User: The target is a bacterial STAS domain-containing protein: MKSVPFSVASRLVGDAAVIYPKGYLNNLSGESLVKECGIYIGRGITKIVVNFSETDLINSIGISLLLQIIEDLKNIKGTICCTNMSKFLRDTFKMLGLIQYMVVFPVESDALKYLKSGKV

The starting binder is a nanobody, numbered sequentially along its chain: DVQLVESGGGLVQPGGSLRLSCAASGFTITDYILGWFRQAPGKEREFIGSIYGESSRIFYAVSEKGRFTISRDNSKNTLYLQMNSLRPEDTAVYYCAAIKVEGGRPYVYWGQGTLVTVSS

Predicted structure:
Amino acid sequence: MKSVPFSVASRLVGDAAVIYPKGYLNNLSGESLVKECGIYIGRGITKIVVNFSETDLINSIGISLLLQIIEDLKNIKGTICCTNMSKFLRDTFKMLGLIQYMVVFPVESDALKYLKSGKV
Amino acid sequence: DVQLVESGGGLVQPGGSLRLSCAASGFTITDYILGWFRQAPGKEREFIGSIYGESSRIFYAVSEKGRFTISRDNSKNTLYLQMNSLRPEDTAVYYCAAIKVEGGRPYVYWGQGTLVTVSS
């Protein structure tokens, strides 16, 4: 497994922000993820897609920071979609009850189609 | 040794309340994600809710419509589940679990369970 410096990339697609956490989602990268999501939320974006295609691992602190994003979106009646999760991530999120608070798709394009349909 | 001991189960009438306790030993509960689960006869184990150690964030299963409340007492190293407005469908063995996610892998410690029976 290749380690990259923690980073978060993002782009705006219509009225949805797509966010790409890269590497090991821990306390440092999780803080970057929260900060990036907060910028979009501060701009009035309520539709967030987190694409995990470049996320190799996660720990409990990283999960706790993702929960902050889930709660922030819930408070503004926004939607979080998660895409490209490995089986490991999906099974972990299911066990921890997180799947119930997100809409999960195998690929990013499916999440964007869902968000365009107005289903939230 | 990590141990979780549930208590407080018993027989209760529909509409009644119970408070379950989960006493932890061998670890500090704020270092873990703590969860409540239940398993009705013939059914799979069902997530009820969780509390995250560092953030103290609490997440509930979407199906729980405010009847159940999770809390903890760090000085007693104890997790609680307050159950109100109980229904016969709530009859199950209730488990607490301590969960730590490292390297993307969950490590789970289960209690022995406490039986809750809601008589119709």

Reply: All structures and effects on binding described here are computer predictions, not measurements.

User: What happens with V101→H and P106→L together in the binder's CDR3?

Reply: V101 lies against target N59, S60, I63 and T92 and shares a backbone hydrogen bond with S60, while P106 touches target M95. Predicted affinity decreases, so the start remains the working design. The variant cannot be placed reliably on the target. Histidine may be too bulky or polar for valine's niche, but the two changes cannot be judged separately.

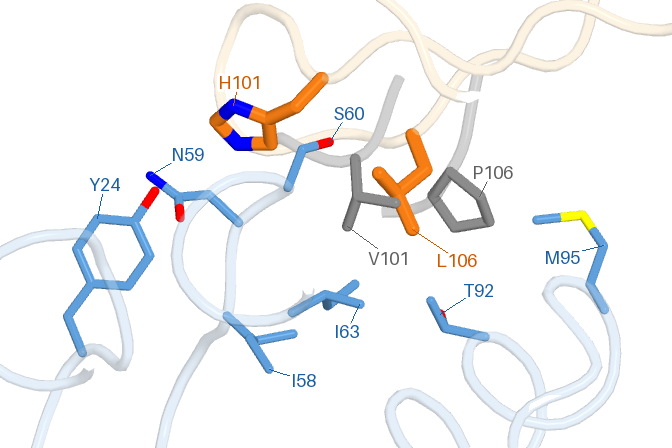
V101→H and P106→L are overlaid on the earlier pose near target S60, I63 and M95, with old side chains gray, new ones orange and target residues blue. Dashes in these pictures mark polar contacts in a single prediction; some don't hold up in repeat predictions, and the text doesn't count them.

User: And P106→I alone?

Reply: Proline touches only target M95. Computed binding goes up sharply, and this variant becomes the working design. I106 reaches target T92 as well as M95. Binder F37 and W110 also meet M95, and V101 meets target F88, although binder G104 loses its backbone hydrogen bond to target I58. Isoleucine probably covers this largely nonpolar patch better, and removing proline may let the loop resettle.

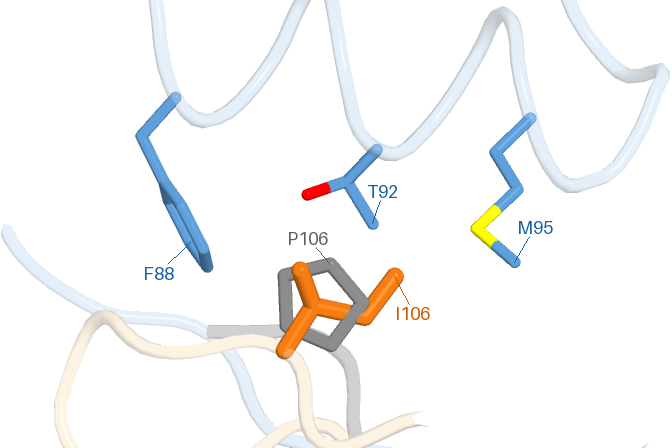
P106→I is shown beside target F88, T92 and M95.

User: What about Y52→E in CDR2?

Reply: The tyrosine rests on I63, S64 and L67 in a target helix. The change is predicted to be highly damaging and is dropped. No dependable pose emerges, but a likely cause is the cost of putting a charged carboxylate where a ring covers hydrophobic side chains.

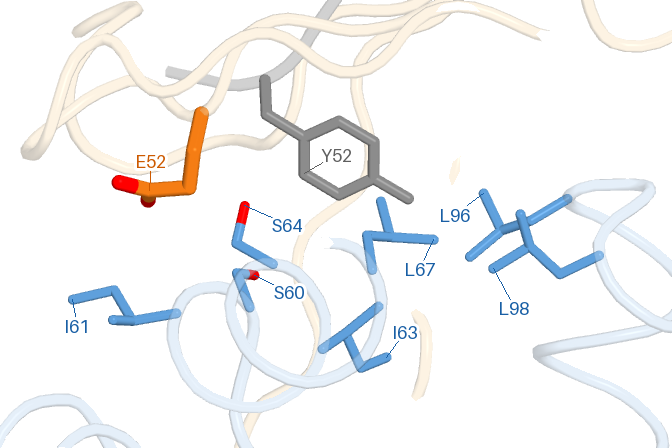
Y52→E is shown with target I63, S64 and L67.

User: How does F59→R fare?

Reply: Binder F59, also in CDR2, sits against target L67, G97, L98 and Y101. Predicted affinity decreases steeply, so phenylalanine stays. The variant's placement is too uncertain to describe new contacts. Leucines and a tyrosine make good surroundings for an aromatic ring, and probably offer too little compensation for taking arginine's charge out of water.

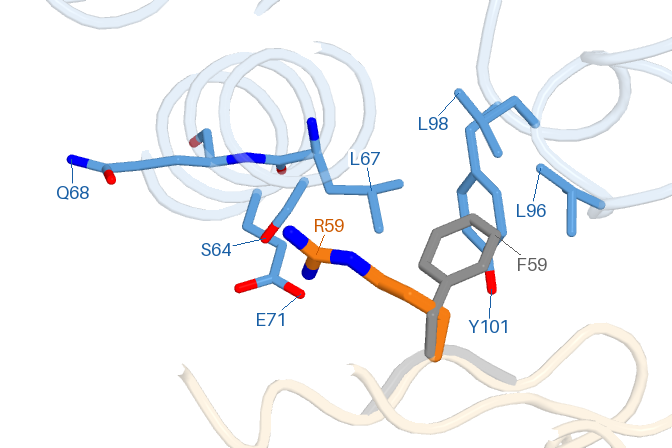
F59→R is overlaid on the earlier pose near target L67, L98 and Y101.

User: Suppose Y52→M is combined with G103→W.

Reply: Y52 covers target I63, S64 and L67, while G103 in CDR3 only grazes target Y24 and L57. Computed binding goes down, and neither change is kept. W103 now leans on Y24 and L57, but M52 retains only L67. The lost helix coverage may outweigh anything tryptophan adds, though this pair does not isolate either effect.

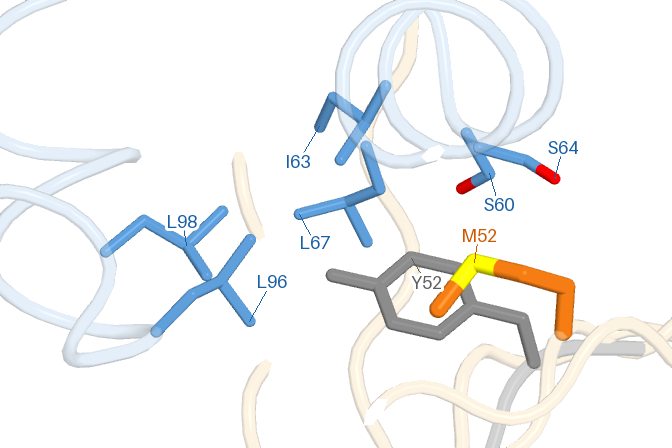
Y52→M is shown near target I63, S64 and L67.

User: What does I106→K do?

Reply: The isoleucine contacts target T92 and M95. Lysine is predicted to be advantageous and enters the working design. It keeps both contacts and adds target F88. Lysine has a long hydrocarbon stem, which can plausibly lie across this patch while its charged tip stays in water.

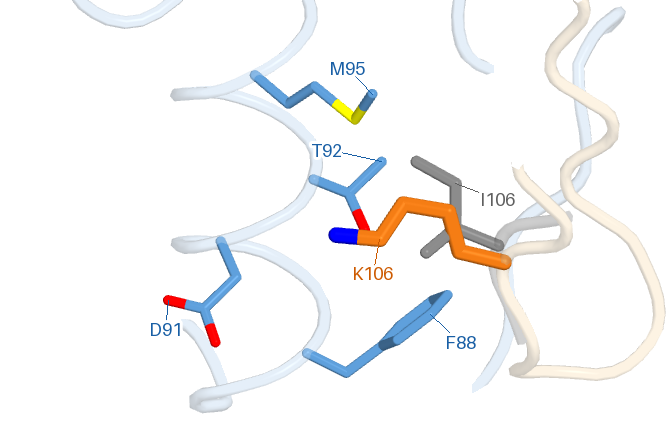
I106→K is shown with target F88, D91, T92 and M95.

User: And I33→S in CDR1?

Reply: I33 touches target S60 and L96. With serine, predicted affinity decreases greatly, so isoleucine is retained. There is no trustworthy bound arrangement to inspect. A small polar side chain would probably leave a gap beside the target's hydrophobic L96.

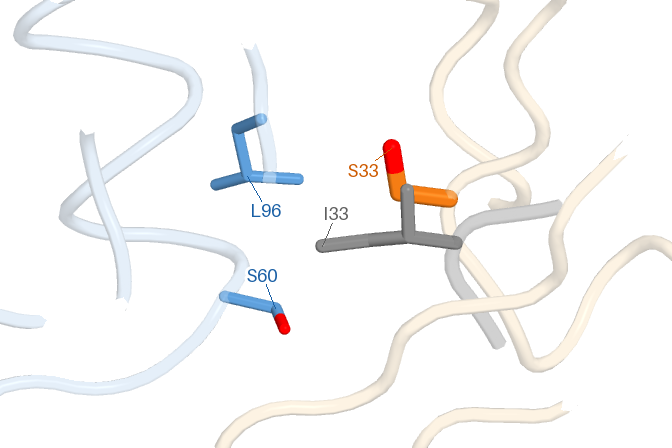
I33→S is shown beside target S60 and L96.

User: How does Y52→E behave with binder K106 in place?

Reply: Y52 still lies on target I63, S64 and L67. Computed binding again goes far down, and the working design keeps tyrosine. Glutamate touches only S64. Binder I33 picks up target I63, but binder R57 loses its hydrogen bond to the S64 backbone, and K106 leaves target T92. This supports the idea that the ring's nonpolar coverage matters.

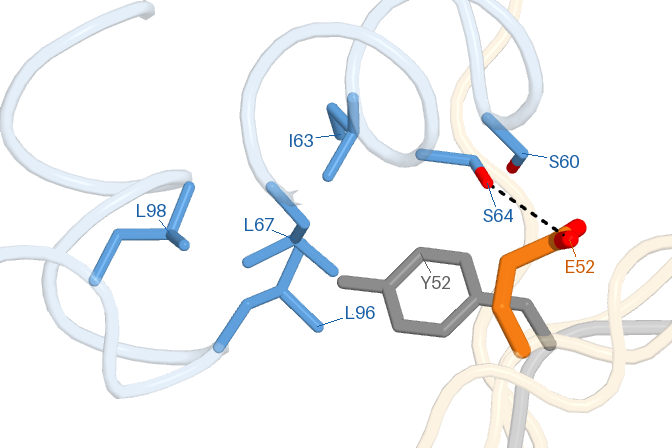
Y52→E is shown among target I63, S64, L67 and L96.

User: What about G104→R with Y107→D, both in CDR3?

Reply: G104 only brushes target L57, I58 and F88, and Y107 has no lasting contact with the target. Predicted affinity increases, and both changes are carried forward. R104 lies along target D56 and L57 and forms a salt bridge with D56, while D107 stays off the interface. Binder E102 gains a hydrogen bond to target Y24, and the G103 backbone pairs with that of target I58. Better anchoring to the target's loops is a plausible reason, but neither change can take the credit alone.

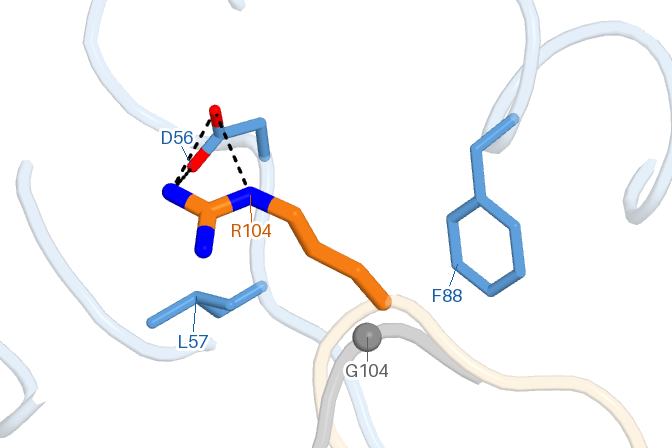
G104→R is shown with target D56, L57 and F88.

User: What is the effect of S56→G?

Reply: This CDR2 serine makes no steady contact with the target. The change is predicted to be tolerated, with no clear gain, and is not adopted. Glycine makes no contact either, which probably explains the indifference. Elsewhere, binder R104 shifts its packing from target D56 to F88.

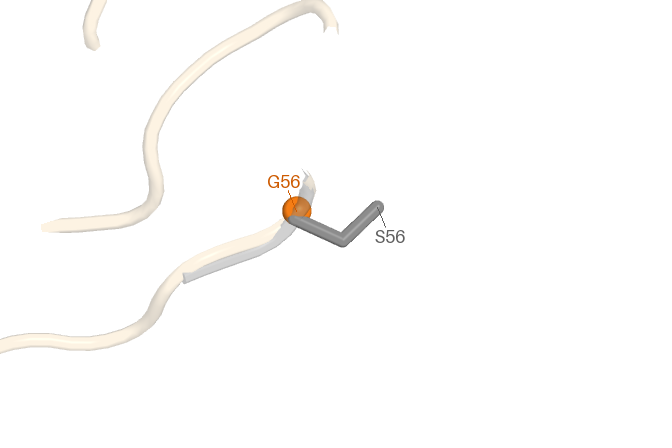
S56→G is shown with no target residue close enough to draw.

User: And I58→L on the binder?

Reply: The binder's I58, in CDR2, does not engage the target. Computed binding is essentially unchanged, so the working design stands. Leucine also stays clear, although binder I99 gains contact with target L96. A conservative swap away from the contact surface would be expected to matter little.

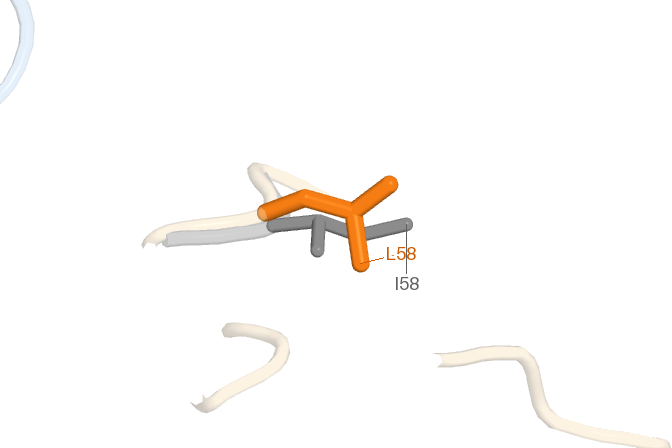
Binder I58→L is shown without any nearby target residue.

User: What happens with E54→S?

Reply: E54 in CDR2 touches target I61. Predicted affinity holds about level, and glutamate stays. Serine still touches I61, while binder R104 no longer packs against target D56. The I61 contact apparently needs neither glutamate's charge nor its length.

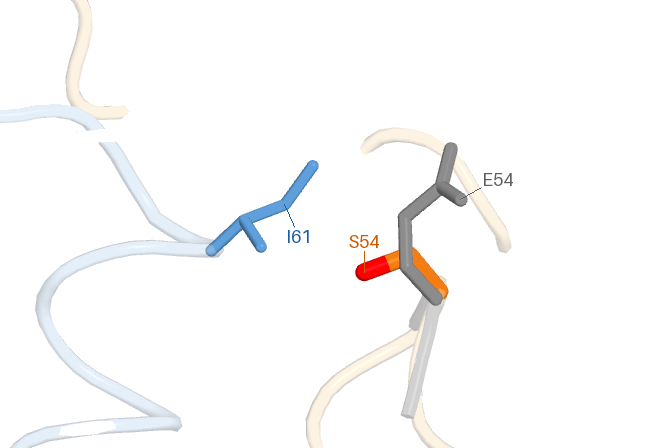
E54→S is shown next to target I61.

User: How about Y52→P together with R104→Y?

Reply: Y52 spans target I63, S64 and L67, and R104 contacts target L57 and forms the salt bridge with D56. The pair is predicted to be severely damaging and is set aside. P52 keeps only S64, and Y104 only L57. Binder S55 and R57 lose hydrogen bonds to S64, and E54 leaves target I61. New contacts appear, including a salt bridge from binder R57 to target D72. Proline may distort CDR2, and tyrosine cannot replace arginine's charge, so either change could contribute.

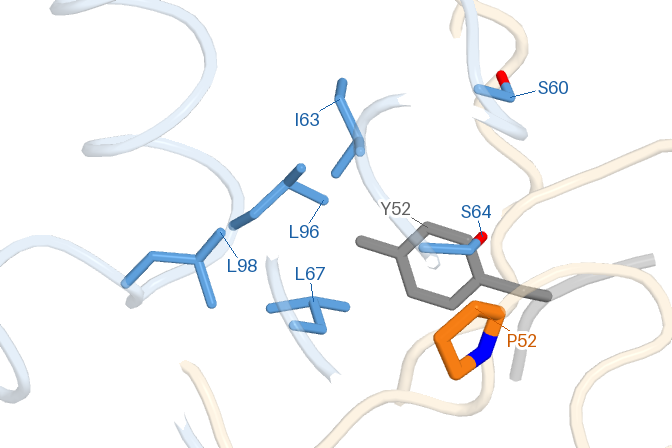
Y52→P is shown facing target I63, S64 and L67.

User: What does I33→Y do?

Reply: Isoleucine sits against target S60 and L96. Computed binding goes down by a wide margin, so I33 remains. Tyrosine keeps L96 and reaches target L67, while binder Y52 moves from target I63 and L67 to S60 and I61. The larger ring seems to crowd its neighbor out of place. Together with the serine variant, this suggests that position 33 needs a medium-sized hydrophobic side chain.

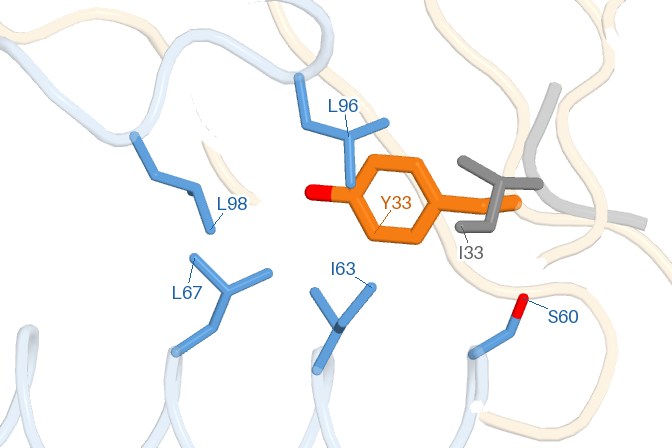
I33→Y is shown among target S60, I63, L67 and L96.

User: And Y52→M by itself?

Reply: Tyrosine's partners are again target I63, S64 and L67. Predicted affinity decreases, and the change is not kept. Methionine holds S64 and L67 but misses I63. Binder E54 also loses target I61, and V62 loses a backbone hydrogen bond to target Y101. The penalty is milder than with glutamate, probably because a flexible nonpolar chain can partly stand in for the ring.

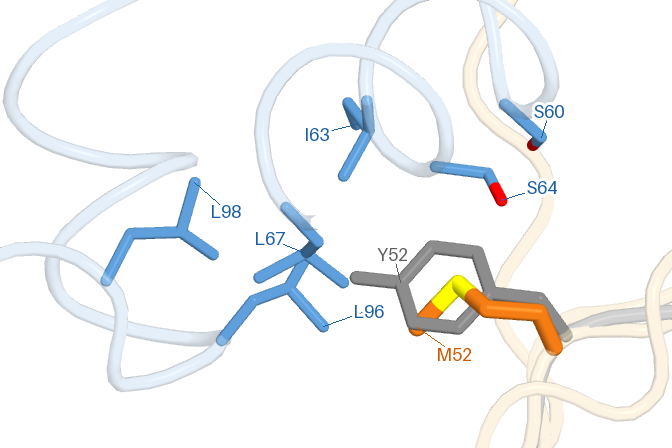
Y52→M is shown alongside target I63, S64 and L67.

User: How does G103→R turn out?

Reply: G103 uses its backbone to hydrogen-bond with target Y24 and I58. Arginine is predicted to be tolerated but no better, so glycine stays. R103 preserves the backbone pairing with I58 and rests against target Y24 and L57. The hydrogen bond to Y24 disappears, as does the packing of binder R104 against target D56, so gains and losses may cancel.

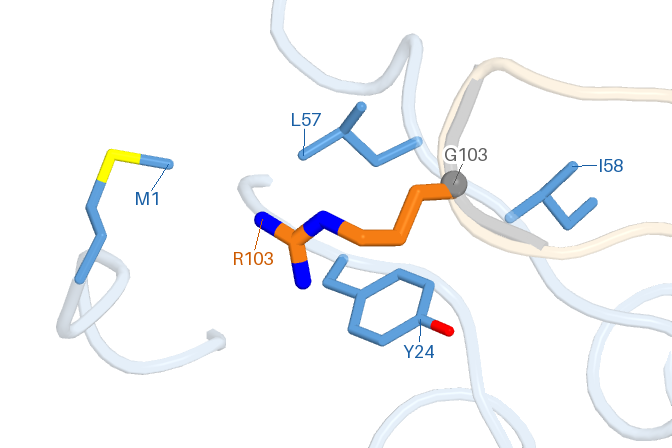
G103→R is shown with target Y24, L57 and I58.

User: What about R57→Y with R105→N?

Reply: R57 in CDR2 hydrogen-bonds to target S64 and Q68 and lies against L67 and Q68, whereas R105 in CDR3 merely skims target F88. Computed binding goes down heavily, and both arginines are retained. Y57 touches target Q68 and E71 without those hydrogen bonds, and N105 still skims F88. Binder Y52 slides off target I63 and L67, and F37 loses target M95. The contacts point toward position 57, though the paired change leaves that unproven.

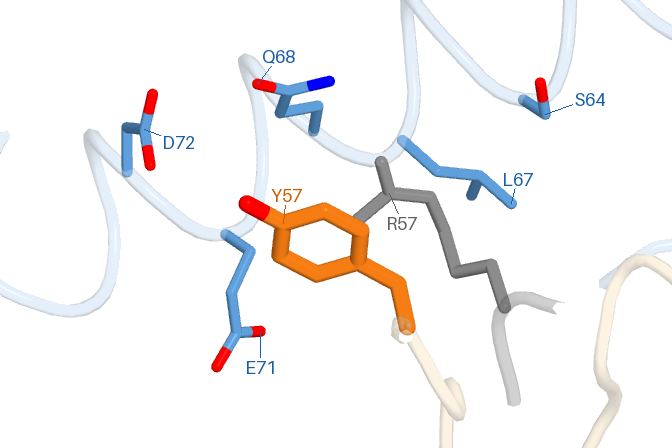
R57→Y is shown near target S64, L67, Q68 and E71.

User: And E102→D?

Reply: E102 in CDR3 forms a hydrogen bond with target Y24. Predicted affinity stays about the same, and the working design is unchanged. Aspartate makes that bond too, so the shorter acid apparently reaches far enough. Binder E54 loses its contact with target I61 at no evident cost.

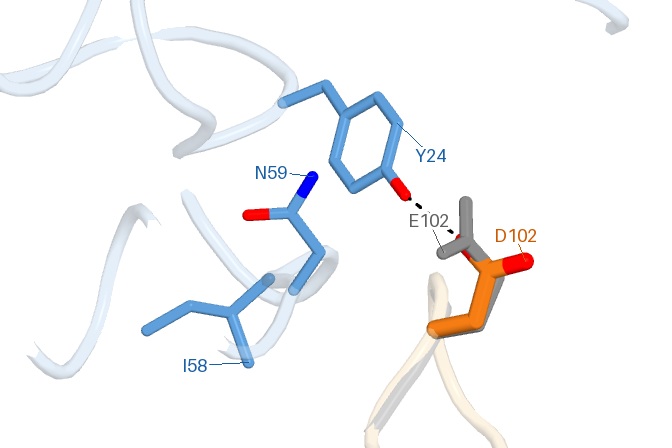
E102→D is shown beside target Y24, I58 and N59.

User: Which design ranks highest overall?

Reply: The best carries P106→K, G104→R and Y107→D, and its predicted binding is far better than that of the start: DVQLVESGGGLVQPGGSLRLSCAASGFTITDYILGWFRQAPGKEREFIGSIYGESSRIFYAVSEKGRFTISRDNSKNTLYLQMNSLRPEDTAVYYCAAIKVEGRRKDVYWGQGTLVTVSS

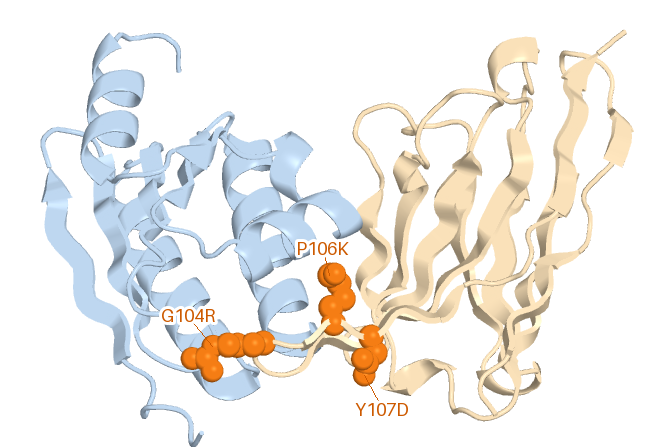
The whole final complex is shown with the target pale blue, the binder pale orange and side chains that differ from the start as orange spheres.

User: What does this target want from a binder?

Reply: The predictions favor well-fitted nonpolar cover over the target's helical surface around I63, L67, L96 and L98. On the binder, that means aromatic rings at 52 and 59 and a medium-sized hydrophobic residue at 33. Beside them, arginine at 57 supplies hydrogen bonds to target S64 and Q68, and valine at 101 fits against target N59 and I63, although the evidence for both comes from paired changes.

In CDR3, they favor a side chain at 106 with enough hydrocarbon to span target F88, T92 and M95, with lysine ahead of isoleucine and both well ahead of proline. Arginine at 104, facing target D56, is favored in combination with aspartate at 107. Binder positions 54, 56, 58, 102 and 103 accept the single changes tried without a predicted gain.

The predictions argue against burying a charge in place of the rings at 52 or 59, replacing Y52 even with methionine, and making position 33 either small and polar or bulky.